The starting design was a 64-residue minibinder that laid two helices against the bacterial enzyme catechol 2,3-dioxygenase, covering a short helical stretch and the loops around it.

Target sequence: MDLKLHHVNYSTKNVKALSDFYKSLFNLTPAHAGAHTQIVSQGYDGQVEFLTDGTTEFHIAPQDLGVAFRTKQSLNPLDRGHIAFRTDDIEAFKTMLNEKGIQFADYGVWAVGGWYQIFLQDPDGTIIEVHQVDYKEAG

Starting binder sequence: NEAIVRSQQRFLERYKEQYEDLKERVRQNPGPNSEVLRAQLKDRLEDYEELKKLFEAFLEELRQ

The two are predicted to dock like this:
Amino acid sequence: MDLKLHHVNYSTKNVKALSDFYKSLFNLTPAHAGAHTQIVSQGYDGQVEFLTDGTTEFHIAPQDLGVAFRTKQSLNPLDRGHIAFRTDDIEAFKTMLNEKGIQFADYGVWAVGGWYQIFLQDPDGTIIEVHQVDYKEAG
Amino acid sequence: NEAIVRSQQRFLERYKEQYEDLKERVRQNPGPNSEVLRAQLKDRLEDYEELKKLFEAFLEELRQ
Repeated sequence: MDLKLHHVNYSTKNVKALSDFYKSLFNLTPAHAGAHTQIVSQGYDGQVEFLTDGTTEFHIAPQDLGVAFRTKQSLNPLDRGHIAFRTDDIEAFKTMLNEKGIQFADYGVWAVGGWYQIFLQDPDGTIIEVHQVDYKEAG
Repeated sequence: NEAIVRSQQRFLERYKEQYEDLKERVRQNPGPNSEVLRAQLKDRLEDYEELKKLFEAFLEELRQ
């Protein structure tokens, strides 16, 4: 199972102001148009700005204090934001978490097409996403 | 649903703790340098109150 830092999510009340800040000071540019297909029908319809420095992505997302309630999930990844790792085997990662007794919120293929997303907390309460791309459901 | 409710209660309590901490920091820093800190406190209090409202609505939905 491979794990790589993929993006940071900044969930904000003012997407334009935050996006402009990062573009101006850190020379971030929009990720390639159409690189990510948002799914807006599963409890979160905020329009995310996907930025990049060429290596790491920065997702500037509208804050949504209610998304975990609407999706009946134990963690809200869009209240203040999160850091995200990409894996090639989300099922092995979930198995490891269960073996270690670490709880996580299993969102499934949720906000981005083809991404299987889960969320967990570190000991300080930081929200961590782990996802696999090109996920296809068995059966 | 019990595990989700417990997790959301801890989340709400963390928000309460965060704004209480900011409130104490504002009290300890009464000068003009605390303008950013006071803005953060206002923001966290607003979020806490909204989260309380959303959590109560969620609990009511579960009773259906």

Binder helix 1 followed the target loop from K72 to D79. Helix 2 covered the hydrophobic target residues L65 and F69 and formed salt bridges with target K13. All structures and effects on binding described here came from a computational prediction, and none was measured. Each round applied one or more swaps to the parent, meaning the best binder up to that point.

Round 1 combined S7N and D47E. Binder S7 had hydrogen-bonded to the backbone of target S74, while D47 had paired with target K13 and contacted Q63 and L65. The variant ranked lower than the parent. N7 only grazed the loop, and the longer E47 formed its salt bridge with target R80 instead of K13. Short side chains may have fitted these sites better, though either swap could have caused the decline.

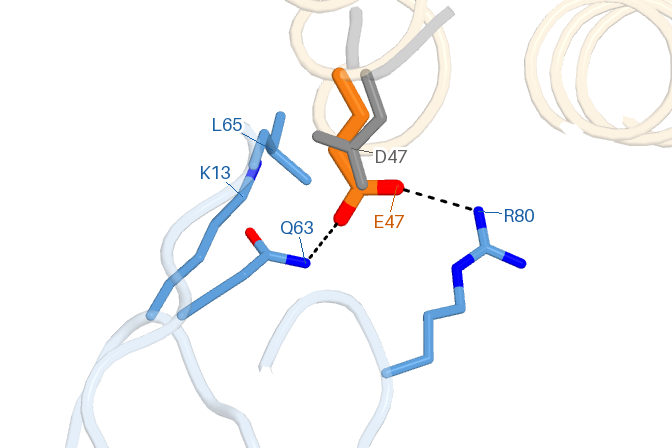
The D47E swap beside target K13, Q63, L65 and R80, with the old side chain in gray, the new one in orange and target residues in blue. Each close-up shows one of several predicted models, with close polar atoms joined by dashes; the text goes by what most predictions agree on, which may be fewer bonds.

Round 2 made R14E, D47E and L54I. Binder R14 had brushed target Q121 and G125, D47 had bridged to target K13, and L54 had rested on target L65 and F69. The set was predicted to impair binding severely. The binder could no longer be placed reliably, so no new contacts were available to explain the loss.

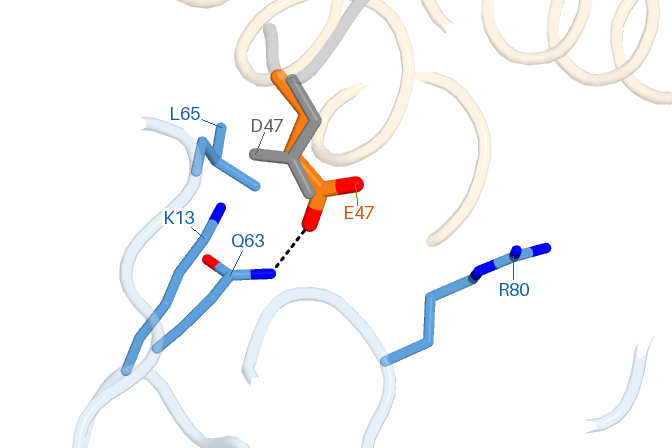
The D47E swap, shown with target K13, Q63, L65 and R80.

Round 3 introduced Q8T, E50D and F58Y. Binder Q8 and F58 had flanked target F69, Q8 had also hydrogen-bonded to the backbone of target Q73, and E50 had lain against target L65. This design came out far behind in the prediction, and its position on the target was uncertain. Shorter side chains and an added hydroxyl may have disturbed the cover over the hydrophobic patch.

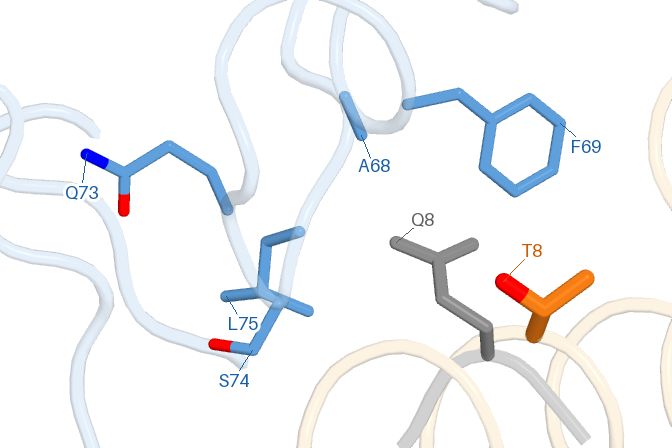
The Q8T swap among target A68, F69, Q73, S74 and L75.

Round 4 tested Y15H, replacing a binder tyrosine that had hydrogen-bonded to target D79. The swap was predicted to be harmless but brought no clear gain, so the parent stayed. Histidine kept the bond, which probably explained why it could stand in. Elsewhere, binder D47 now lay near the similarly charged target D79.

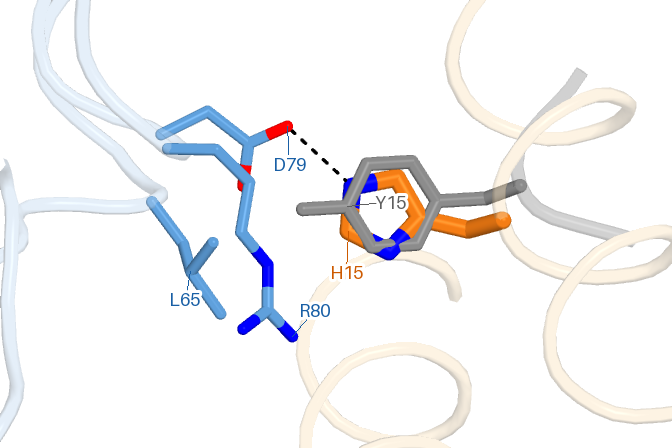
The Y15H swap with target L65, D79 and R80.

In round 5, Q8Y replaced the binder glutamine that had touched target F69 and bonded to the Q73 backbone. It was predicted to be harmful. Y8 lay against target A68, F69 and S74 without that hydrogen bond. Binder F11 and Y15 also lost their contacts with target D79, with Y15 bonding to target R80 instead, which suggested that the bulky ring had shifted helix 1.

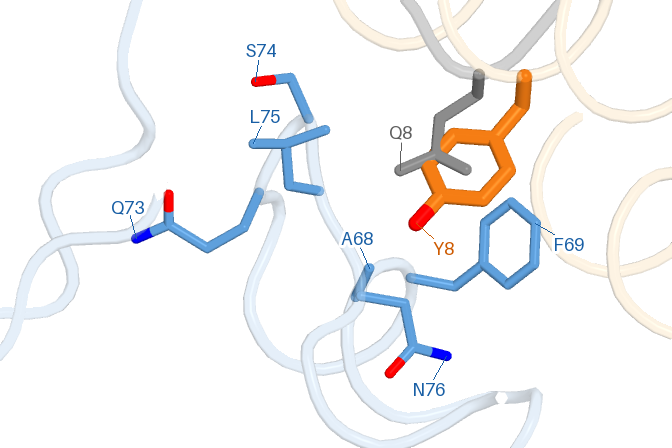
The Q8Y swap beside target A68, F69 and Q73 through N76.

Round 6 brought together R10L, D43P and E46D. Binder R10 had no stable partner on the target, D43 had formed a salt bridge with target K13, and E46 had just reached that lysine. The design ranked lower. None of the new residues held a lasting contact, and binder Y15 lost its bond to target D79. The missing salt bridge and a proline within a helix were both plausible causes.

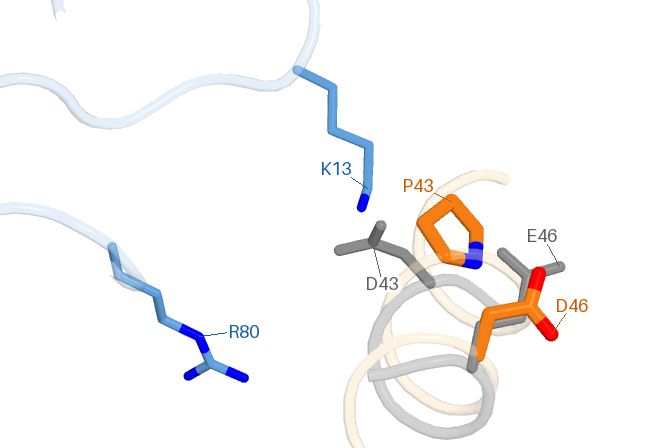
The D43P and E46D swaps with target K13 and R80.

Round 7 applied F11M, Y15H and Q18D along helix 1. Binder F11 had leaned on target D79, Y15 had hydrogen-bonded to it, and Q18 had made no consistent contact. The combination was predicted to improve binding and became the parent. M11 met target F69, H15 hydrogen-bonded to target D79 and R80, and D18 formed a salt bridge with R80. Because Y15H alone had been neutral, the gain probably involved the new charge pair, a more hydrophobic partner for position 11, or the swaps acting together.

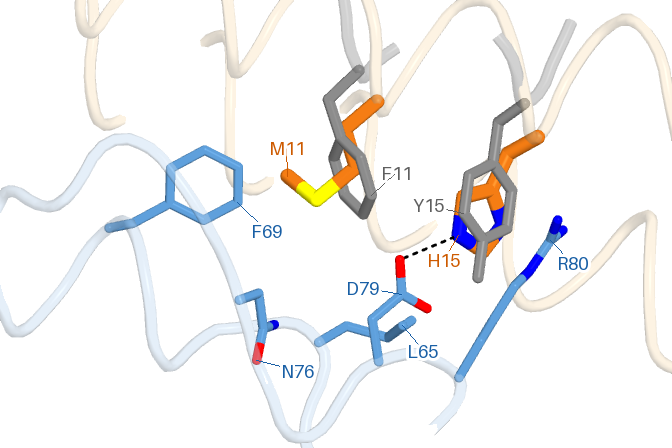
The Y15H and F11M swaps with target L65, F69, N76, D79 and R80.

Round 8 made H15D, at the binder histidine that had linked target D79 and R80. The variant came out behind in the prediction. D15 gained a salt bridge with R80 but put a negative charge beside D79, and binder M11 moved from target F69 to L75. Repulsion likely outweighed the new pairing, whereas tyrosine and histidine could each donate a hydrogen bond to D79.

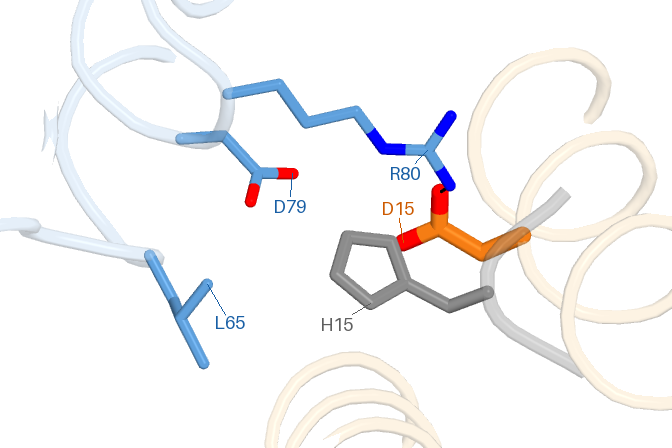
The H15D swap near target L65, D79 and R80.

Round 9 paired Q8Y with Q9R. In this parent, binder Q8 still contacted target F69 and the Q73 backbone, while Q9 had no regular partner. The pair was predicted to be very harmful. Y8 hydrogen-bonded to the target backbone at A68, F69 and Q73, R9 remained unengaged, and binder L51 slid from target F69 to L65. The ring may have made its bonds at the expense of the fit around F69.

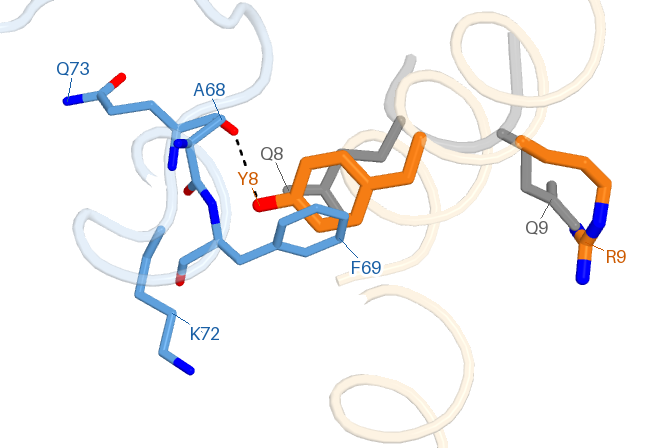
The Q8Y and Q9R swaps with target A68, F69, K72 and Q73.

Round 10 comprised M11F, D18N and L54F. Binder M11 had touched target F69, D18 had paired with target R80, and L54 had covered target L65 and F69. The result ranked far lower. F11 lay against target N76 and D79, and F54 added a contact with target G66. The uncharged N18 no longer held R80, and binder H15 let go of it too. Releasing this arginine was a likely cost, although the larger rings could also have contributed.

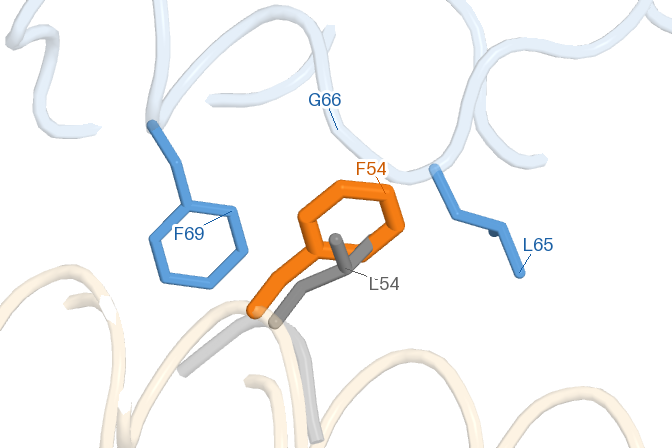
The L54F swap against target L65, G66 and F69.

Round 11 applied Q8Y by itself, again replacing the glutamine at target F69 and Q73. It was predicted to impair binding greatly. Y8 made the same backbone bonds as in round 9, and binder L51 again left target F69 for L65. Q9R was therefore not needed for a large drop, and added hydrogen bonds evidently did not ensure a better overall fit.

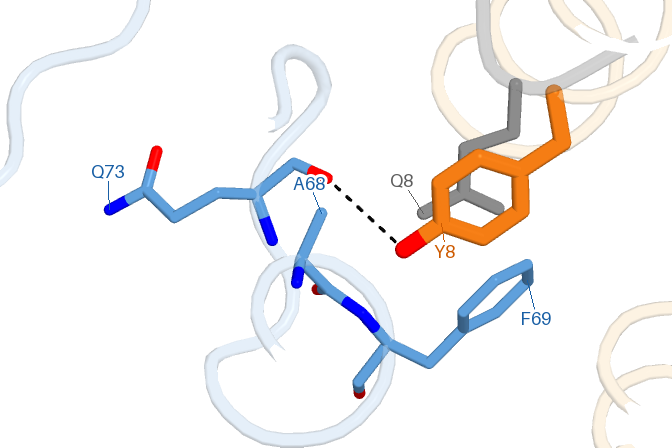
The Q8Y swap with target A68, F69 and Q73.

Round 12 tried V36L, at a helix 2 position with no persistent target contact. The design ranked about level with the parent, which was retained. L36 did not engage the target either, consistent with a mild change outside the interface.

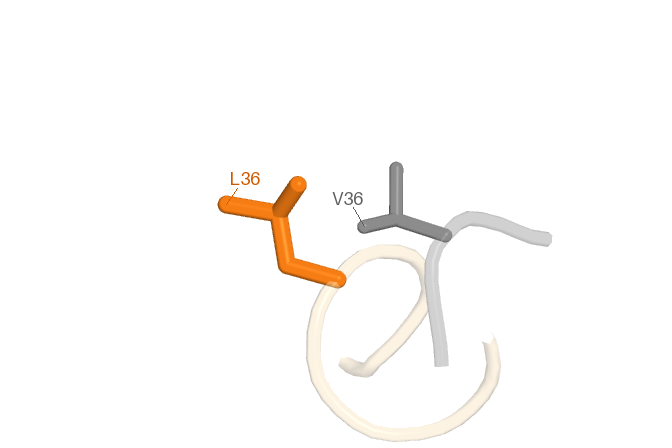
The V36L swap, with no target residue near enough to be shown.

In round 13, I4H replaced a binder isoleucine that had nestled against target K72 and S74. The swap was predicted to be harmful. H4 kept those neighbors and reached target Q73, but binder S7 lost its bond to the S74 backbone. A polar ring may have suited this spot less well than an aliphatic side chain.

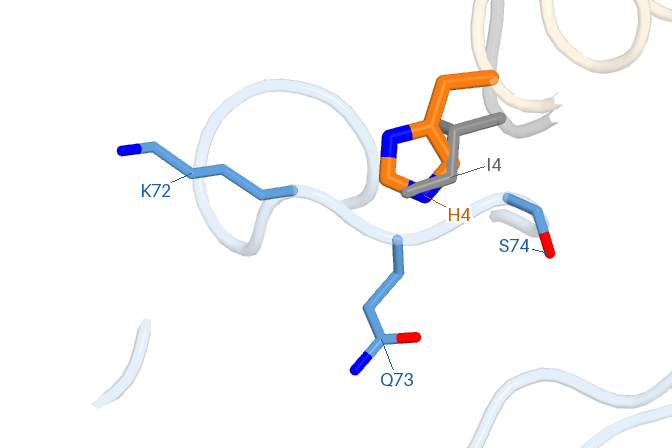
The I4H swap beside target K72, Q73 and S74.

Round 14 made F58G, at a binder phenylalanine that had pressed against target F69. The variant ranked lower. G58 made no stable contact, so the swap probably uncovered part of F69, and glycine may also have loosened the helix.

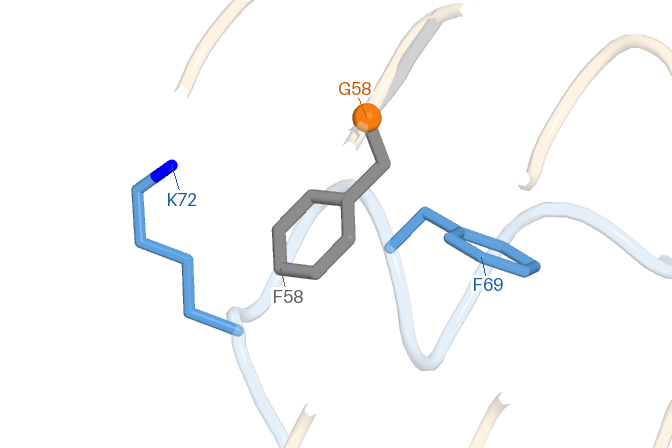
The F58G swap with target F69 and K72.

Round 15 combined I4Y, Q8Y and R14H. Binder I4 had contacted target K72 and S74, Q8 had met target F69 and Q73, and R14 had skimmed target Q121. The design came out behind in the prediction. Y4 bonded to the target backbone at K72 and Y8 at A68 and Q73, while H14 lightly touched target R80. Binder S7 lost its backbone bond and M11 left target F69. Aromatic rings on neighboring helical turns may have been too bulky for the loop.

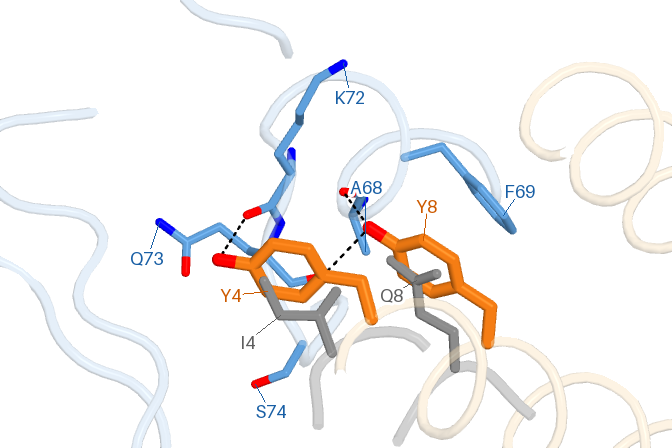
The Q8Y and I4Y swaps among target A68, F69, K72, Q73 and S74.

Round 16 tested I4L with R14Q, changing the binder residues that had sat on target K72 and S74 and at the edge of target Q121, respectively. The pair was predicted to be harmless and was not carried forward. L4 contacted target K72 and Q73, and Q14 had no steady partner. Binder Q8 gained a bond to the backbone of target A68 while S7 lost its bond to target S74, changes that may have offset each other.

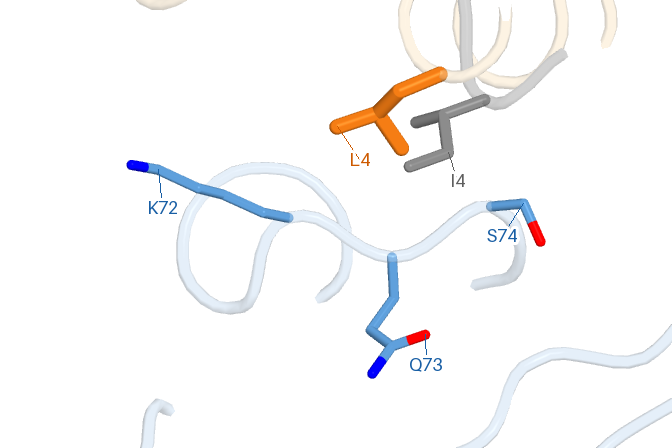
The I4L swap next to target K72, Q73 and S74.

Round 17 joined I4L and Q8Y. Binder I4 had rested on target K72 and S74, and Q8 had touched target F69 and bonded to the Q73 backbone. This design came out ahead in the prediction and became the parent. L4 spanned target K72, Q73 and S74, while Y8 lay over target A68 and F69 and bonded to the backbone of A68 and Q73. Binder S7 lost its hydrogen bond, and M11 its contact with target F69.

Q8Y alone had ranked far lower on the same parent, so its value depended on position 4. Leucine may have let helix 1 settle in a way that accommodated the ring. The contacts did not fully explain this, since Y8 had made the same ones in round 15.

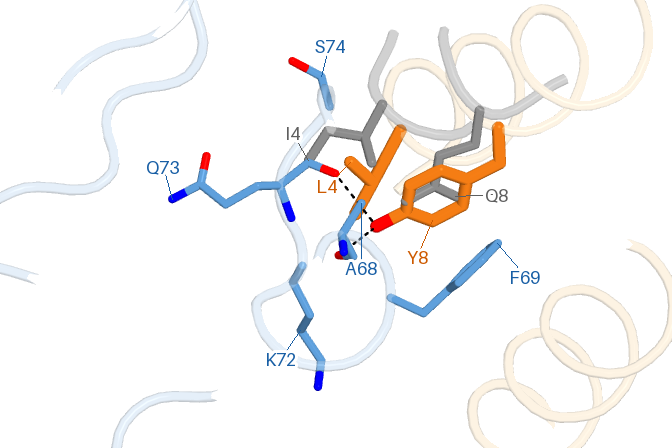
The Q8Y and I4L swaps among target A68, F69, K72, Q73 and S74.

Round 18 made L51V, at a binder leucine that had been touching target F69. The swap was predicted to be helpful and was kept. V51 contacted target L65, binder M11 settled against target A68 and L75, and binder D43 lost its salt bridge with target K13. The smaller side chain possibly relieved crowding near F69 now that Y8 was present.

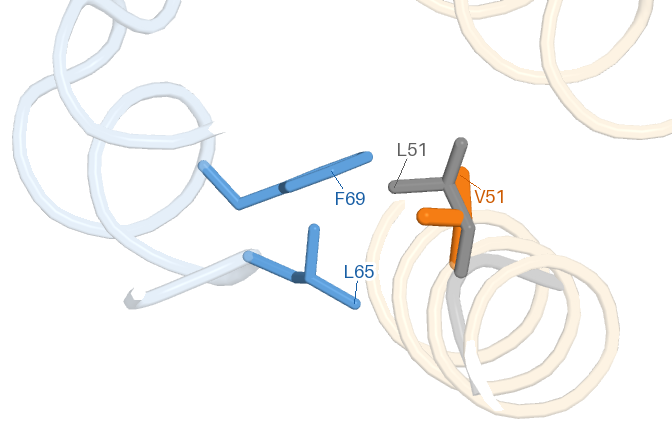
The L51V swap with target L65 and F69.

The design from round 18 was the best overall, carrying I4L, Q8Y, F11M, Y15H, Q18D and L51V. It ranked far higher than the starting design, and its interface was predicted with confidence.

Final binder sequence: NEALVRSYQRMLERHKEDYEDLKERVRQNPGPNSEVLRAQLKDRLEDYEEVKKLFEAFLEELRQ

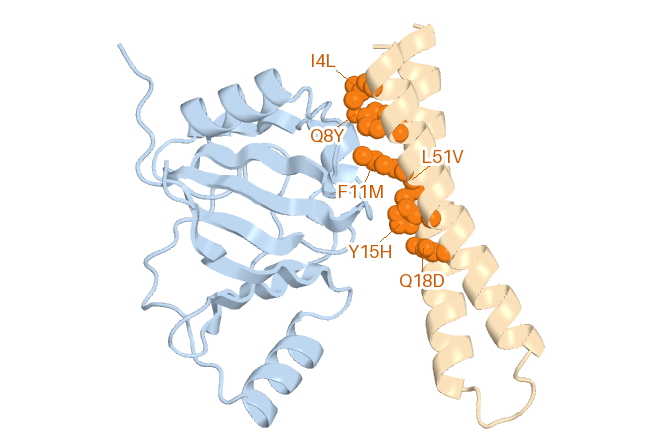
The whole final complex, with the target in pale blue, the binder in pale orange and side chains that differ from the start as orange spheres.

Taken together, the predictions favored a binder that surrounded target L65 and F69 with hydrophobic side chains. V51, L54, F55 and F58 did this from helix 2, with E50 also lying against L65, and valine was preferred to leucine at position 51 in the one setting tested. On helix 1, they favored leucine at position 4 together with tyrosine at position 8, whose ring covered target A68 and F69 while its hydroxyl could bond to the target backbone. The small S7 sat against target S74, and the flexible M11 against target A68 and L75.

Around this core, the favored design offered a hydrogen-bond donor at position 15 for target D79, and acidic residues at positions 18, 47 and 61 for target R80, K13 and K72, respectively, although position 61 was never varied. The predictions disfavored aspartate at position 15, histidine at 4, glycine at 58, and tyrosine at 8 without leucine at 4. Designs with proline at 43, glutamate at 47, asparagine at 18 or a replacement for L54 also ranked lower, but those swaps were only tested alongside others.